# Fitting a nanobody to a bacterial nucleotidyl transferase domain

How can a binder cover exposed greasy side chains while also satisfying the acids beside them? That is the problem posed by this site on a bacterial polymerase nucleotidyl transferase domain-containing protein.

Target: MDKYKIISILRDNISFIKNKYGISKIGIFGSYSKNTQTDNSDIDLIIKFEKPIGLKYFELIDFLEEKLGKNVDVITEKGLEQIRIKSVSDSIRNEITYV

Starting nanobody: QVQLVESGGRLVQTGGSLRLSCAASGDTSSIRLMGWFRQAPGKEREFVAAIRSSGRNTYYADSVAGRFTISRDNAKNTVALQMNSLKPEDTAIYYCAALSRLSASSKYIYWGQGTQVTVSS

A model of the two together, with the target as the first chain:
């Protein structure tokens, strides 16, 4: 599992994810985006929602982990803004690859 | 079957803090995610926070990010929500929820009965 396979899986499912869960964009960051991952690395995802997702949030996480075969970490654009250490949030912004 | 029991809801003033707790019992080995949802009067139930059964991964709604912290005590199958910097808009019934997955096609979401949080100005 590498960056390009993750992007391919997400791209194959992007219309379904956008329509069912109401997201406007989804990207990867962290070790998979930088190609520094290990077999134990979680996949870091950033998601922007058009509307509060409500009850479907559990379904979204379960769907993504099922399709990717790995645990995922999900942050939102606002979650990124709440990171207190600015160098950490800036690093994440610079490494995001959107699908 | 999974049973969820919430506790800790009460009246607090704006800017205050509150800790909610949820204990899971029954068939807890199949739980993949636990978390909190809330419902204000006249609104749909909305997601607040979730934590994976491993306790490693957490997820937060935009409206609470940076103010709320979800945690899990794996030994007790208990999930807690620490709520800081409370605002009147946080007033709601808070429901504990658990996603249980028995197989790829057999998934259930279990709900607690809710605990009332009221934030006064």
């Amino acid at each position: 599992m590498d960056k390009y396979k993750i992007i391919s899986i997400l791209r194959d499912n992007i219309s379904f994810i956008k329509n069912k869960y109401g997201i406007s964009k989804i990207g990867i960051f962290g070790s998979y985006s930088k190609n520094t991952q290990t077999d134990n690395s979680d996949i870091d995802l950033i998601i922007k929602f058009e509307k509060p997702i409500g009850l479907k949030y559990f379904e979204l996480i379960d769907f993504l982990e099922e399709k990717l075969g790995k645990n995922v970490d999900v942050i939102t654009e606002k979650g990124l803004e709440q990171i207190r250490i600015k160098s950490v949030s800036d690093s994440i912004r610079n490494e995001i690859t959107y699908v | 079957q999974v049973q969820l029991v919430e506790s800790g809801g009460r009246l607090v003033q704006t800017g205050g803090s509150l800790r909610l707790s949820c204990a899971a019992s029954g068939d807890t080995s199949s739980i993949r995610l636990m978390g909190w949802f809330r419902q204000a009067p006249g609104k749909e139930r909305e997601f607040v926070a979730a934590i994976r059964s491993s306790g490693r991964n957490t997820y937060y709604a935009d409206s609470v990010a940076g103010r709320f912290t979800i945690s899990r005590d794996n030994a007790k199958n208990t999930v807690a929500l620490q709520m800081n910097s409370l605002k009147p808009e946080d007033t709601a019934i808070y429901y504990c929820a658990a996603l249980s997955r028995l197989s790829a096609s057999s998934k259930y979401i279990y709900w607690g009965q809710g605990t009332q949080v009221t934030v006064s100005s």

Residues are numbered sequentially along each chain, without an antibody scheme. Every structure here is a prediction, and every binding outcome is computed from those structures rather than measured.

One target helix carries nonpolar Y57, F58 and I61 alongside acidic D62, E65 and E66. Nearby are L55, the loop residues D42 and N71, and a strand running from V72 to V74. Each variant is made from the best design so far, the incumbent, and compared with it.

## A104L

Claim: the A104L variant and the incumbent are predicted to bind about equally. True or false?

Result: True. In CDR3, alanine only grazes target E66, whereas leucine rests against target L55. The pose also changes, so this is more than an added hydrophobic contact, and it brings no net gain. The starting design stays.

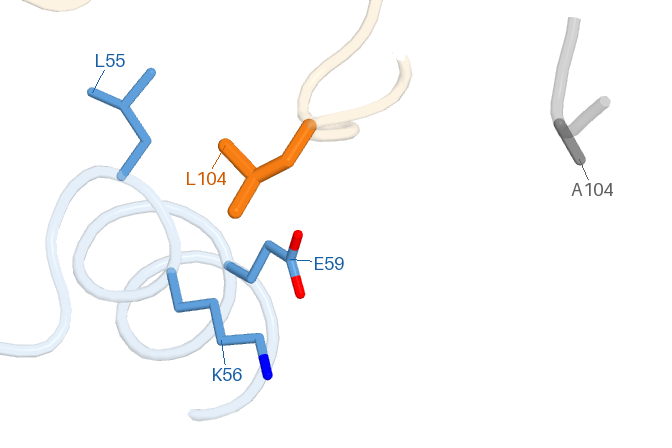
A104L near target L55, K56 and E59, with the old binder laid onto the new pose; the old side chain is gray, the new one orange and the target blue. The close-ups each come from a single predicted structure, whose polar contacts are dashed; only those that persist from model to model count as bonds in the text.

## L99Y

Is predicted binding diminished in the L99Y variant?

Result: No; it is enhanced. Like leucine, tyrosine at this CDR3 position packs against target F58 and D62, but it also hydrogen-bonds to D62. Binder R32 gains a salt bridge to the same acid. A ring with a polar tip seems to suit this boundary between greasy and charged surface. L99Y is carried forward.

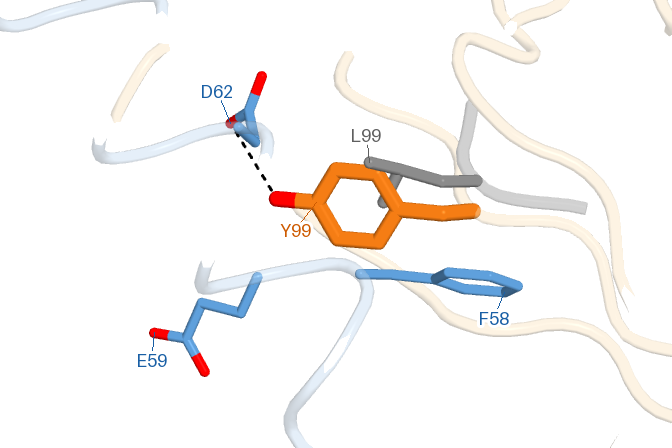
L99Y beside target F58, E59 and D62.

## Y59R

Is the Y59R variant predicted to be the better binder?

Result: No, it is predicted to be worse. The CDR2 tyrosine lies against target Y57, I61, D73 and V74 and hydrogen-bonds to the V72 backbone. With arginine, no reliable pose emerges. A flexible, charged chain probably cannot replace the ring on this largely nonpolar surface.

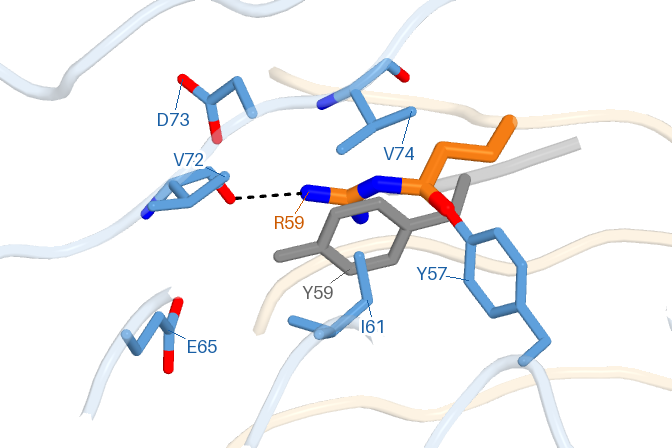
Y59R among target Y57, I61, E65 and V72 to V74.

## R52E

Claim: the R52E variant and the incumbent have similar predicted binding. True or false?

Result: False; the variant is far worse. R52 in CDR2 forms a salt bridge with target E65 and leans on N71. The glutamate variant cannot be placed with confidence, plausibly because reversing the charge turns attraction into repulsion.

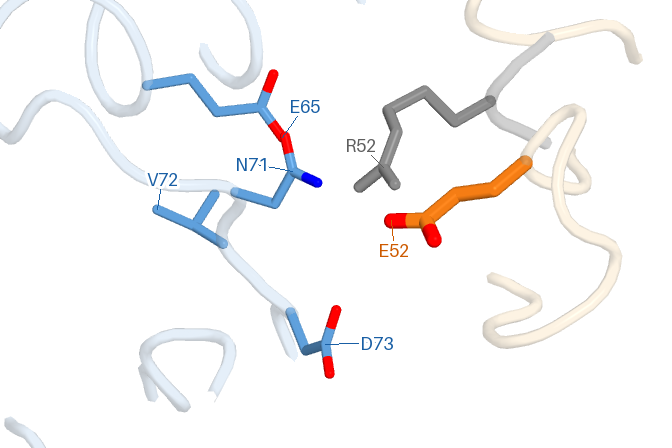
R52E near target E65, N71, V72 and D73.

## R52V + N57T + Y99K

Do these swaps diminish predicted binding?

Result: Yes, greatly. They remove the residues that bridge to target E65 (R52), hydrogen-bond to D42 and D73 (N57, also in CDR2), and cover F58 and D62 (Y99). The pose becomes uncertain, and the blame cannot be divided among the swaps.

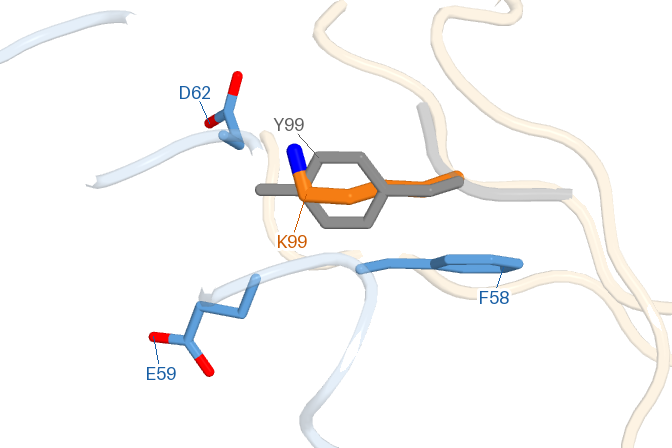
Y99K near target F58, E59 and D62, with the variant laid onto the earlier design's pose.

## I109T

Is the I109T variant expected to be the better binder?

Result: Yes. Isoleucine at this CDR3 position only brushes target L55, while threonine packs against F58. Binder F47 also picks up contact with target I53. The smaller side chain may let the surfaces settle together more closely. This variant becomes the incumbent.

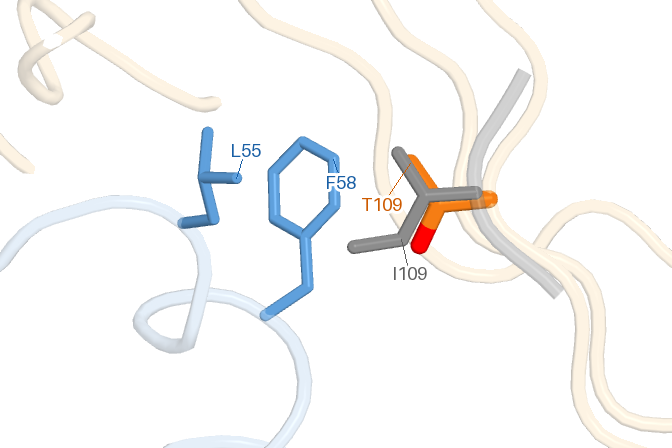
I109T beside target L55 and F58.

## G35R

Claim: the G35R variant and the incumbent bind about equally in the model. True or false?

Result: False; the variant is far worse. G35 in CDR1 makes only glancing contact with target F58, and arginine leaves no dependable pose. Glycine probably provides room that a long, charged side chain would crowd.

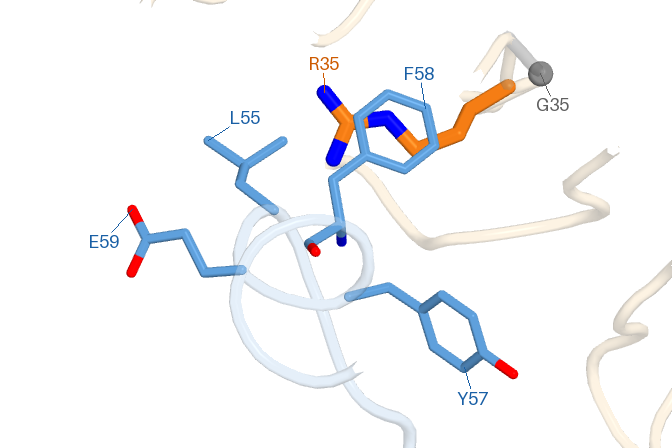
G35R near target L55, Y57, F58 and E59, with the variant laid onto the earlier design's pose.

## R32K + S53W + S54N

Is predicted binding diminished in this variant?

Result: Yes, sharply. R32 in CDR1 pairs with target D62, while neither CDR2 serine has a lasting target contact. The variant has no convincing pose. Lysine preserves the charge, so bulky tryptophan is a reasonable suspect, but no swap is tested alone.

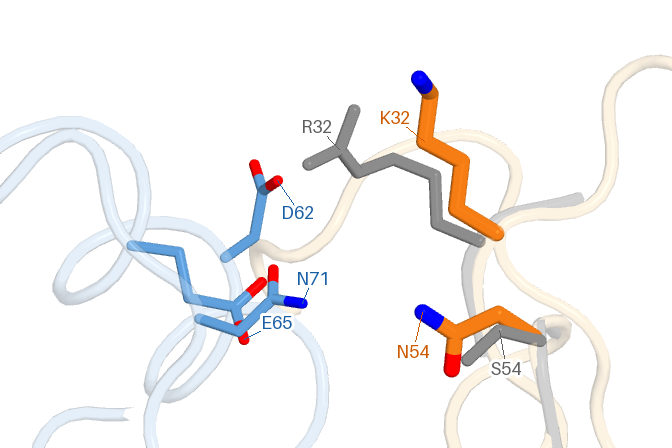
R32K and S54N with target D62, E65 and N71, the variant laid onto the earlier design's pose.

## R32A + R101Y + T109V

Is this variant predicted to be the better binder?

Result: No, it is predicted to be far worse. Alanine gives up R32's salt bridge to target D62. In CDR3, R101's bridges to D62 and E66 give way to a tyrosine hydrogen bond to D62, while V109 keeps the F58 contact. Elsewhere, binder F37 meets target G54, and binder R52 leaves N71. Losing positive charge opposite the acidic helix is the likeliest explanation.

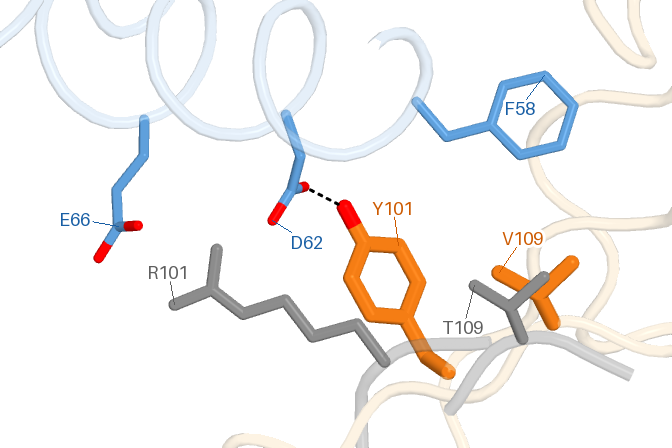
R101Y and T109V beside target F58, D62 and E66.

## R56Y + N57D + Y59Q

Claim: this variant and the incumbent are expected to bind about equally. True or false?

Result: False; the variant is far worse. In the incumbent's CDR2, R56 bridges to target D42, N57 hydrogen-bonds to D42 and D73, and Y59 covers Y57, I61 and V74. The variant finds no trustworthy pose. Removing a positive charge, adding an acid beside acids and losing the ring could all contribute.

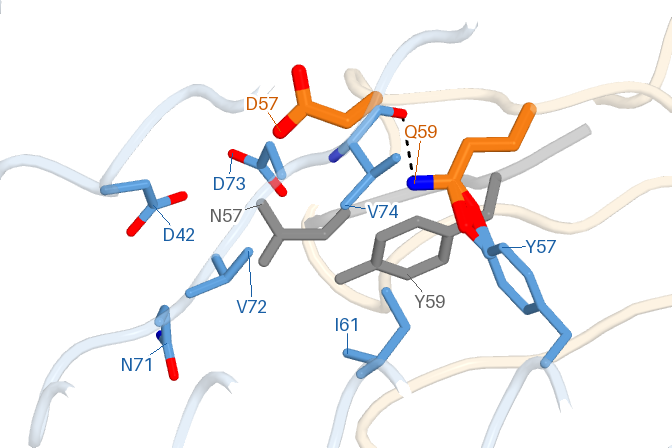
Y59Q and N57D near target D42, Y57, I61 and N71 to V74.

## R32K + A104S + S105T

Do these swaps diminish predicted binding?

Result: No; they enhance it. R32 bridges to target D62, whereas K32 reaches both D62 and E65. In CDR3, S104 just skims E66, where alanine had no lasting contact, and position 105 stays clear of the target. The additional salt bridge is a plausible cause, though the credit belongs to the set, especially since R32K also appeared in a much poorer variant. All three swaps are kept.

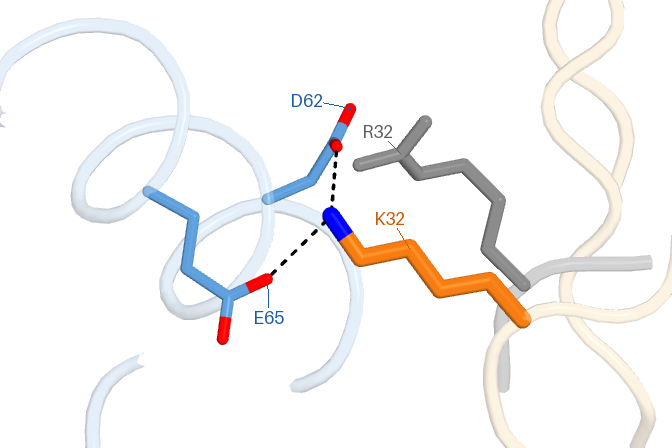
R32K beside target D62 and E65.

## M34R + N57Q + K107R

Is this variant the better binder in the model?

Result: No, it is worse. Position 34 in CDR1 grazes target F58 either way. Q57 rests on target D73 without asparagine's hydrogen bonds to D42 and D73, and R107 in CDR3 loses lysine's salt bridge to D62. Binder R56 also lets go of D42, and Y59 of D73. Even conservative swaps may upset polar geometry, although none is isolated here.

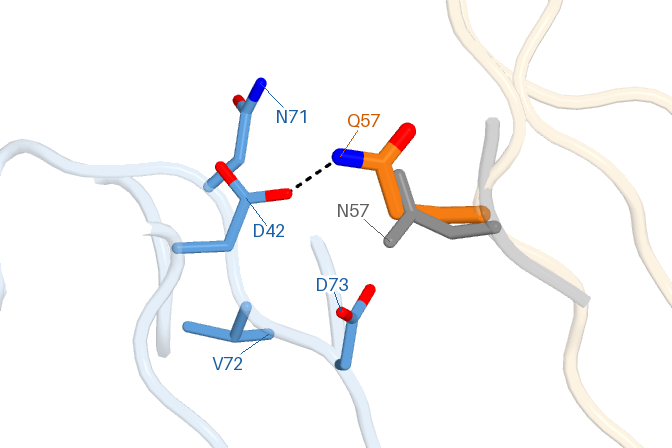
N57Q near target D42, N71, V72 and D73.

## S100A

Claim: the S100A variant and the incumbent have about the same predicted binding. True or false?

Result: False; the variant is worse. Neither residue at this CDR3 position holds a steady target contact. Binder R101 gains packing on target E66, while binder R56 loses its bridge to D42. Serine may help shape the loop, but the local contacts do not explain the result.

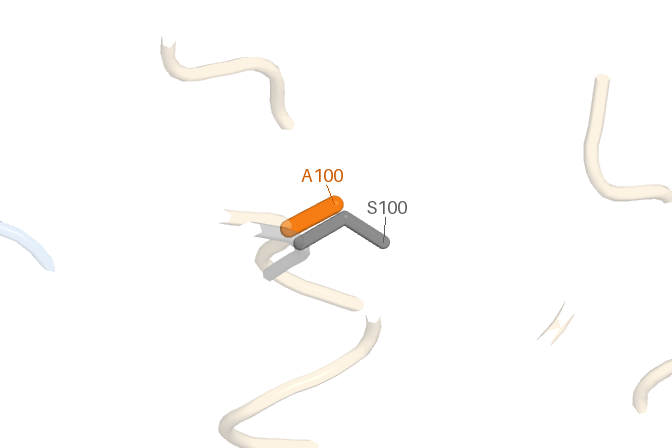
S100A, with no target residue close enough to be drawn.

## R52M

Is computed binding diminished in the R52M variant?

Result: Yes, greatly. Arginine bridges to target E65, packs on N71 and hydrogen-bonds to the V72 backbone; methionine merely brushes V72 and D73. Binder N57 gains packing on D73, but F47 loses its backbone hydrogen bond to target I53. Together with R52E, this suggests that the position needs arginine's charged, hydrogen-bonding tip.

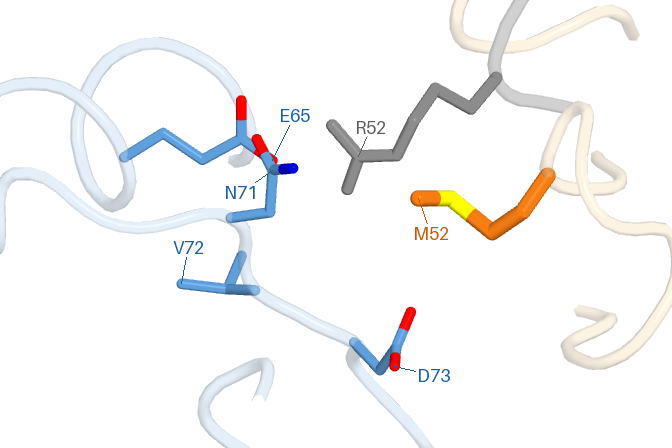
R52M near target E65, N71, V72 and D73.

## Y59D

Is the Y59D variant predicted to be the better binder?

Result: No, it is predicted to be far worse. Aspartate still touches target Y57 and V74, and hydrogen-bonds to Y57 and the V74 backbone, but tyrosine's contacts with I61, V72 and D73 vanish. Binder A50 and N57 gain some packing, while R52 leaves target N71. With either charge faring poorly here, the broad aromatic ring appears to matter.

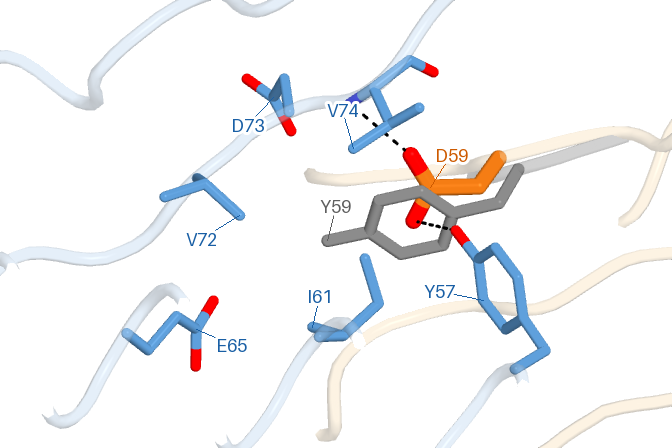
Y59D among target Y57, I61, E65 and V72 to V74.

## K107Y

Claim: the K107Y variant and the incumbent are modelled to bind about equally. True or false?

Result: False; the variant is far worse. Lysine forms a salt bridge with target D62, and tyrosine leaves the pose unresolved. Since the variant carrying arginine also lost that bridge, both charge and fit may count.

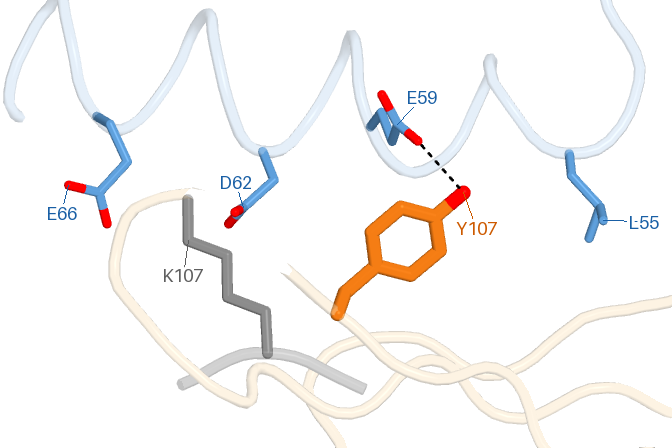
K107Y near target L55, E59, D62 and E66.

## K32Y

Does K32Y diminish predicted binding?

Result: Yes, severely. Lysine pairs with target D62 and E65, whereas the tyrosine variant has no credible pose. A neutral ring is probably a poor substitute for a positive charge between two acids.

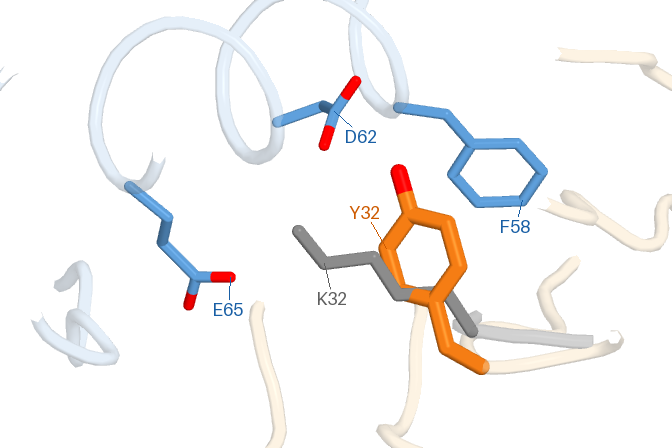
K32Y near target F58, D62 and E65, with the variant laid onto the earlier design's pose.

## What this target wants

The best design carries R32K + L99Y + A104S + S105T + I109T. It is predicted to bind far better than the start, with moderate confidence in the modelled interface.

Final nanobody: QVQLVESGGRLVQTGGSLRLSCAASGDTSSIKLMGWFRQAPGKEREFVAAIRSSGRNTYYADSVAGRFTISRDNAKNTVALQMNSLKPEDTAIYYCAAYSRLSSTSKYTYWGQGTQVTVSS

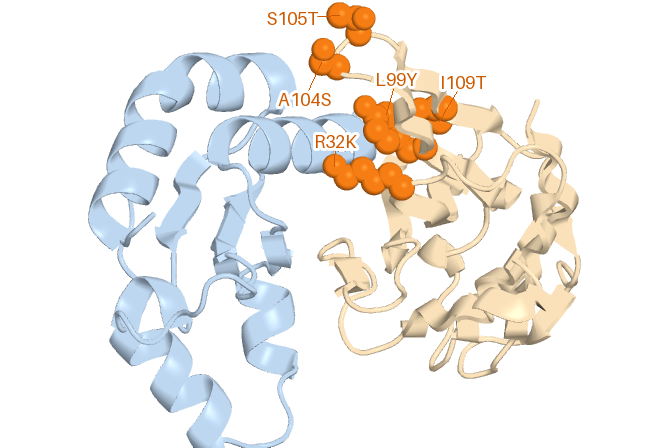
The final complex, with the target pale blue, the binder pale orange and side chains that differ from the start as orange spheres.

The predictions favor a nonpolar center bordered by positive charge. Binder L33, F37, A50, A97, Y99 and T109 surround target F58, while framework F47 and W111 cover I53 and L55, respectively. Tyrosine suits binder position 99, where it both packs and hydrogen-bonds, and position 59, where it spans helix and strand. Small residues are favored at 35 and 109.

Along the edge, binder K32, R52, R101 and K107 answer target D62, E65 and E66, while R56 and N57 engage D42, with N57 also reaching D73. The predictions argue against neutralizing or reversing those positive charges, putting a charge at binder 59, crowding 35, or assuming that a residue without target contacts, such as S100, is free to change.